The binder covers a largely helical face of a Clp R domain-containing protein from Burkholderia. Small and hydrophobic side chains line this surface, with arginines among them and loops along its edges.

Target sequence: MMLVDLAPLMNRLNAYTRRALGKGIGQCVAYGQYEISVEHLLVNLLDDDQADIPLLLHGRNVDAALVRHAIRQSIETRRTGNVGRPAFSPLLYDLLQDAWLIASVNLNESCIRSGAIMLALVARWNYYSLGKYAPTLGKLDRNLMRREFRQIRDVSIEAHLHVCVAG

The starting design, an 89-residue minibinder: DFDFDFAKFFEQFDENNEDDIFLILIMLEFFVDWLLDEKNSGNKADFTPKIYEAKYVIERVKEFFKKNGYSEELKKAFERVKKRYKKLE

Every structure and every change in binding described here is a computational prediction, and none comes from experiment.

The binder's second helix lies across the target from L6 to G26, while its fourth helix passes the target's A7, P8 and N11. Its N-terminal segment and first helix reach toward the target's K23, V29, G84 and R85. Each round mutates the best design so far, initially the starting design, and is compared with it. Mutations always refer to binder residues.

Round 1 makes F30L, and predicted binding is sharply reduced. The binder's F30 rests on the target's R19, G22 and K23, whereas the leucine variant has no reliably modelled pose. Glycine has no side chain, so it leaves a flat patch that an aromatic ring can cover. Leucine is also hydrophobic, but probably lacks the right shape and reach.

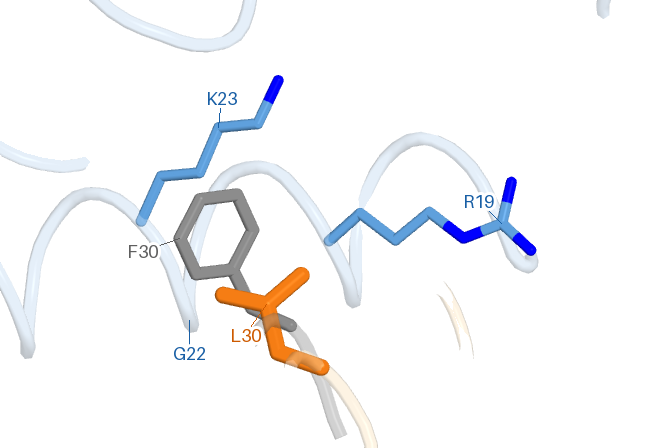
F30L beside target R19, G22 and K23, with the old side chain in gray, the new one in orange and target residues in blue. Dashes in these pictures mark polar contacts in a single prediction; the discussion ignores those that don't recur across predictions.

In round 2, E73R scores far below the starting design. The glutamate lies against the target's A7 and P8 and hydrogen-bonds to its N11, with one bond involving backbone. With arginine, the complex cannot be placed with confidence. A longer side chain that donates hydrogen bonds is likely a poor substitute for an acceptor here.

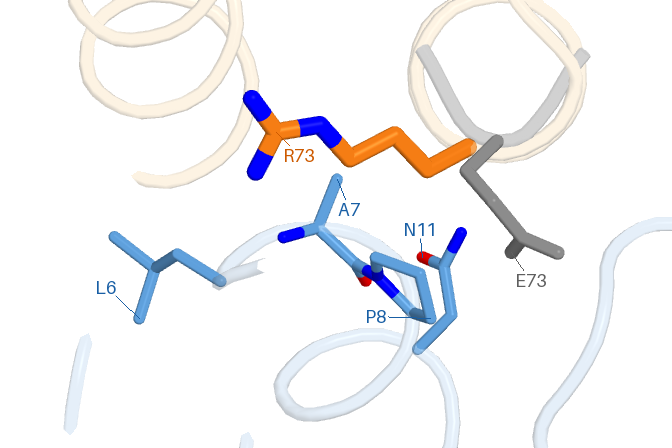
E73R laid onto the earlier design's pose, with target L6, A7, P8 and N11.

Round 3 tests D37W, which is computed to be strongly unfavorable. The aspartate forms a salt bridge with the target's R19, and the tryptophan makes no consistent contact with the target. Although tryptophan can stack on arginine, this site appears to need the charge pair.

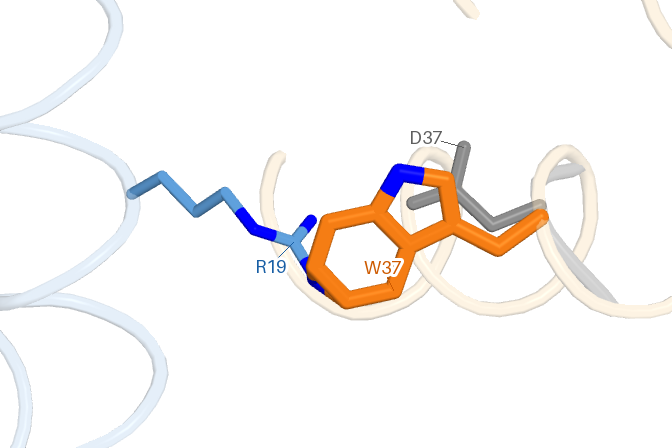
D37W with target R19.

F13L, in round 4, gives a poorer predicted binder. The phenylalanine lies against the target's R85, a contact that leucine fails to hold. The binder's F9 picks up R85, while its M27 loses the target's G26. An arginine's flat guanidinium group pairs well with an aromatic face, which may be what leucine is missing.

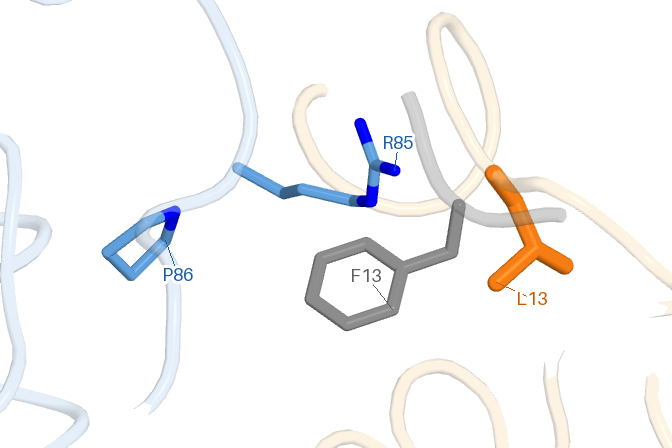
F13L with target R85 and P86.

Round 5 tries F13Q at the same position, and the result is expected to be a much weaker binder than the start. Glutamine only grazes the target's R85, the pose shifts, and the binder's L23 loses the target's F88. Together, the two substitutions suggest that hydrophobic character helps at position 13 and that a ring serves best.

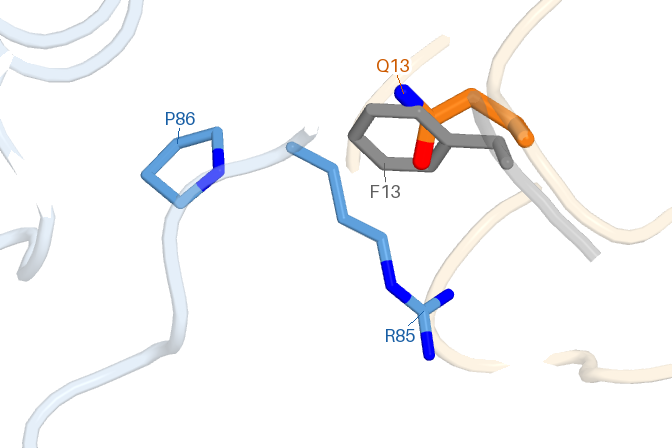
F13Q with target R85 and P86.

With R80A in round 6, predicted binding is reduced. The arginine hydrogen-bonds to the target's N11 and leans on its R18 and A166, whereas alanine just brushes the target's V165. Removing a positive charge next to R18 might seem helpful, but the lost hydrogen bond and packing apparently matter more.

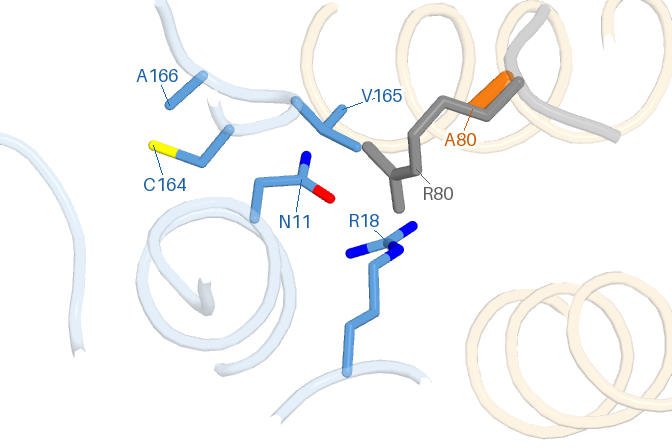
R80A with target N11, R18, C164, V165 and A166.

Round 7 introduces F22Y, which scores far below the starting design. Tyrosine keeps the phenylalanine's contacts with the target's A7, M10 and N11, and even adds a hydrogen bond to N11. The contacts alone do not explain the drop, though the site may have little room for an extra hydroxyl.

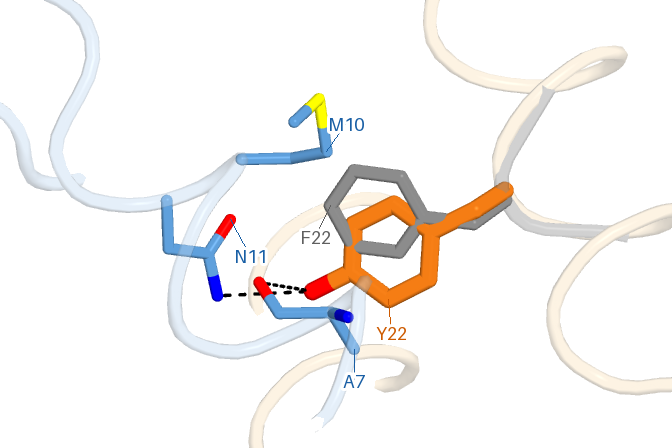
F22Y with target A7, M10 and N11.

In round 8, E29F is a far poorer predicted binder. The glutamate lies along the target's R18 and forms a salt bridge with it. The variant adopts a different pose, with the new phenylalanine against the target's R85. This suggests that the salt bridge helps set the binder's position.

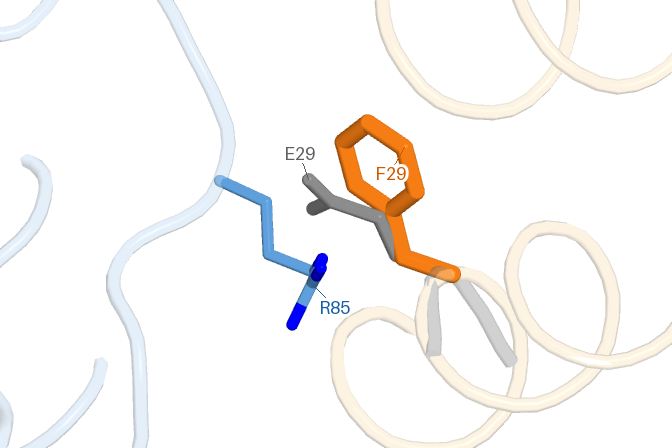
E29F with target R85, the old binder laid onto the new pose.

Round 9 combines W34F+K76M+R80L, and the set is computed to be unfavorable. Position 34 only skims the target's R19 with either ring. Methionine at 76 keeps the target's V165 but loses A166, and leucine at 80 gives up the hydrogen bond to the target's N11 and most of the packing. The result is consistent with R80A, but cannot be assigned to one mutation.

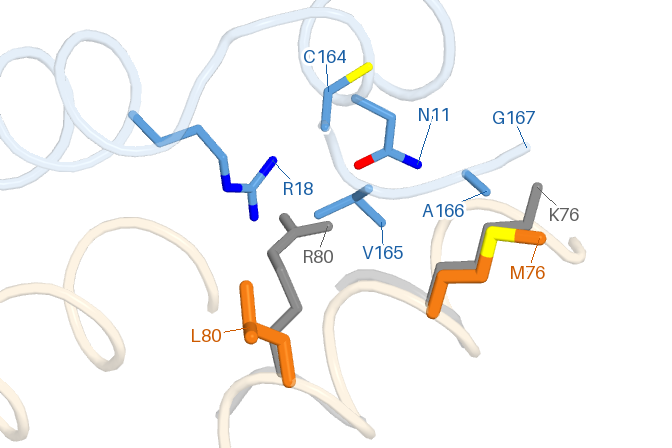
R80L and K76M with target N11, R18, C164, V165, A166 and G167.

Round 10 reverses a charge with R80D, and predicted binding is greatly reduced. An acid near the target's R18 looks attractive, yet the aspartate finds no lasting partner where arginine engaged N11, R18 and A166. The binder's F13, I26 and E73 also lose the target's R85, R18 and P8, respectively. All three replacements at 80 point to the value of a long side chain that can hydrogen-bond to N11.

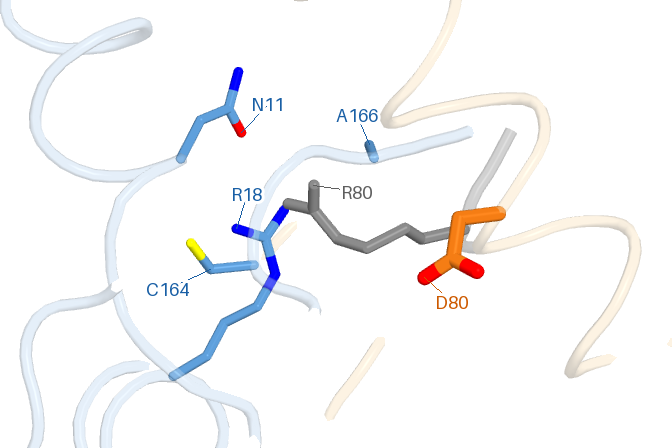
R80D with target N11, R18, C164 and A166.

F2S, in round 11, is expected to be a much weaker binder. The phenylalanine sits against the target's K23, and with serine no dependable pose emerges. Even in a terminal loop, a large hydrophobic side chain seems to help seat the binder.

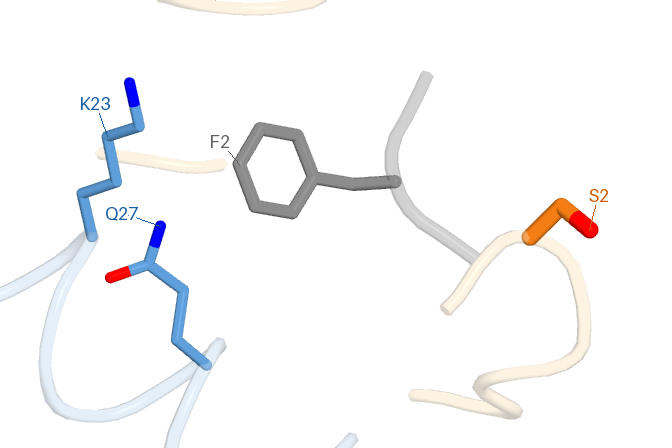
F2S laid onto the earlier design's pose, with target K23 and Q27.

Round 12 makes Q12L, which scores above the starting design. Both side chains lie against the target's G84, so the gain comes without a new partner. Leucine plausibly covers this glycine without the cost of shielding a polar amide from water. Q12L is carried forward as the best design so far.

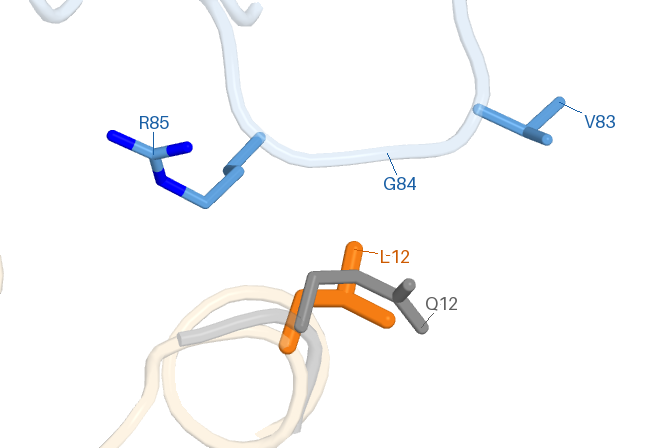
Q12L with target V83, G84 and R85.

In round 13, F22V is added, and predicted binding is improved. Valine keeps the target's A7 and M10, gives up N11 and gains L6. The binder's I26 trades the target's R18 for M10, and its F2 moves from the target's G26 to K23. Read alongside F22Y, this suggests a tight site that suits a compact nonpolar residue. The best design so far now carries Q12L+F22V.

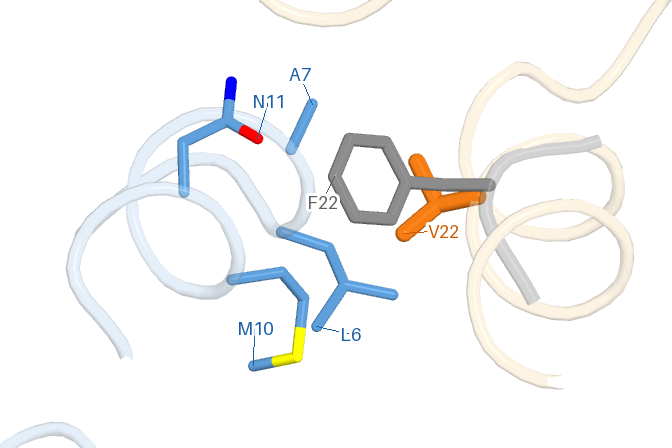
F22V with target L6, A7, M10 and N11.

Round 14 tests L74Y, which scores below that double mutant. Tyrosine settles against the target's A7, which leucine hardly reaches. However, the binder's I26 and M27 both lose the target's I25, while its F2, F4 and F9 make new contacts with the target's G26, A30 and I25. The larger ring may win its local contact at the expense of the central helix's fit, and L74 stays.

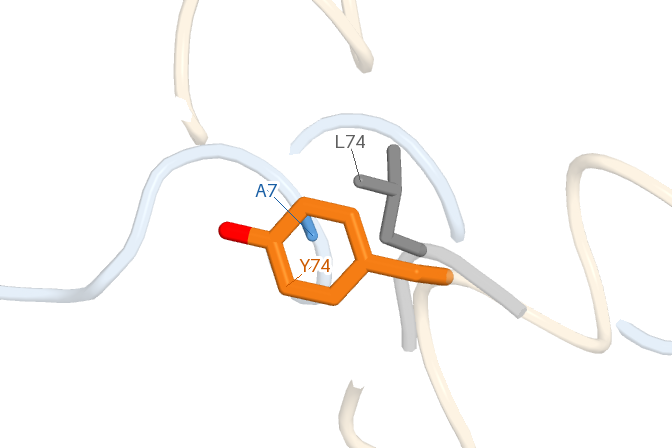
L74Y with target A7.

Round 15 adds F9Y+D19M+I26L to Q12L+F22V, giving a better predicted binder. Tyrosine at 9 keeps the target's V29 and adds A30. Methionine at 19 reaches the target's M2, L6 and Y93, where aspartate met only L6. Leucine at 26 keeps the target's M10, L21 and I25 and adds R18. Elsewhere, the binder's L23, L74 and A77 gain the target's I36, A7 and M10. Broader hydrophobic coverage is a reasonable explanation, though the individual contributions cannot be separated. All three mutations are kept.

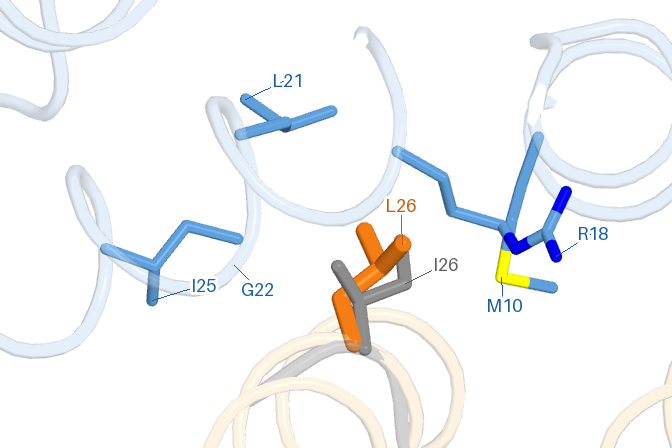
I26L with target M10, R18, L21, G22 and I25.

The best design overall carries F9Y+Q12L+D19M+F22V+I26L. It scores far above the start, and its interface is modelled with confidence.

Final sequence: DFDFDFAKYFELFDENNEMDIVLILLMLEFFVDWLLDEKNSGNKADFTPKIYEAKYVIERVKEFFKKNGYSEELKKAFERVKKRYKKLE

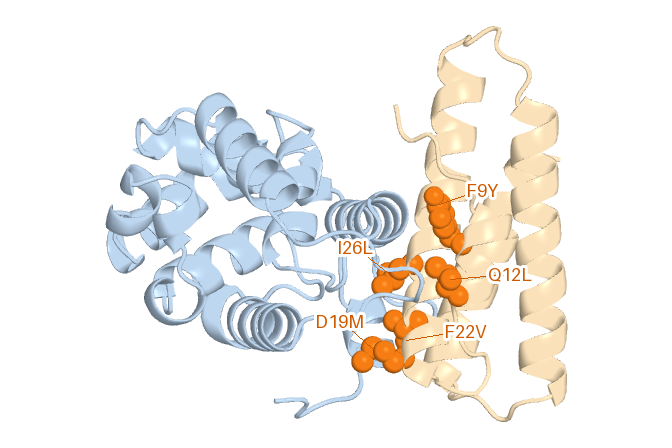
The whole final complex, with the target in pale blue, the binder in pale orange and the side chains that differ from the start as orange spheres.

Against this target, the predictions favor a hydrophobic helical core held in place by specific polar contacts. The binder's M19, V22, L23, L26 and M27 cover the nonpolar surface that includes the target's L6, M10, L21, I25 and F88, with a compact side chain preferred at 22. Aromatic rings are favored at binder position 30 over the target's G22, at 13 against its R85, and at 2 near its K23 and Q27. Leucine suits position 12, beside the target's G84.

Around that core, the modelled interface uses acids at binder positions 20, 29 and 37 to pair with the target's R85, R18 and R19, although position 20 is never varied. The target's N11 is best served by the binder's E73 and R80, despite the like charge near R80. The predictions argue against trading the salt bridges at 29 and 37 for aromatic bulk, reversing the charge at 73 or 80, shortening R80, removing the rings at 2, 13 or 30, and placing tyrosine at 22 or 74.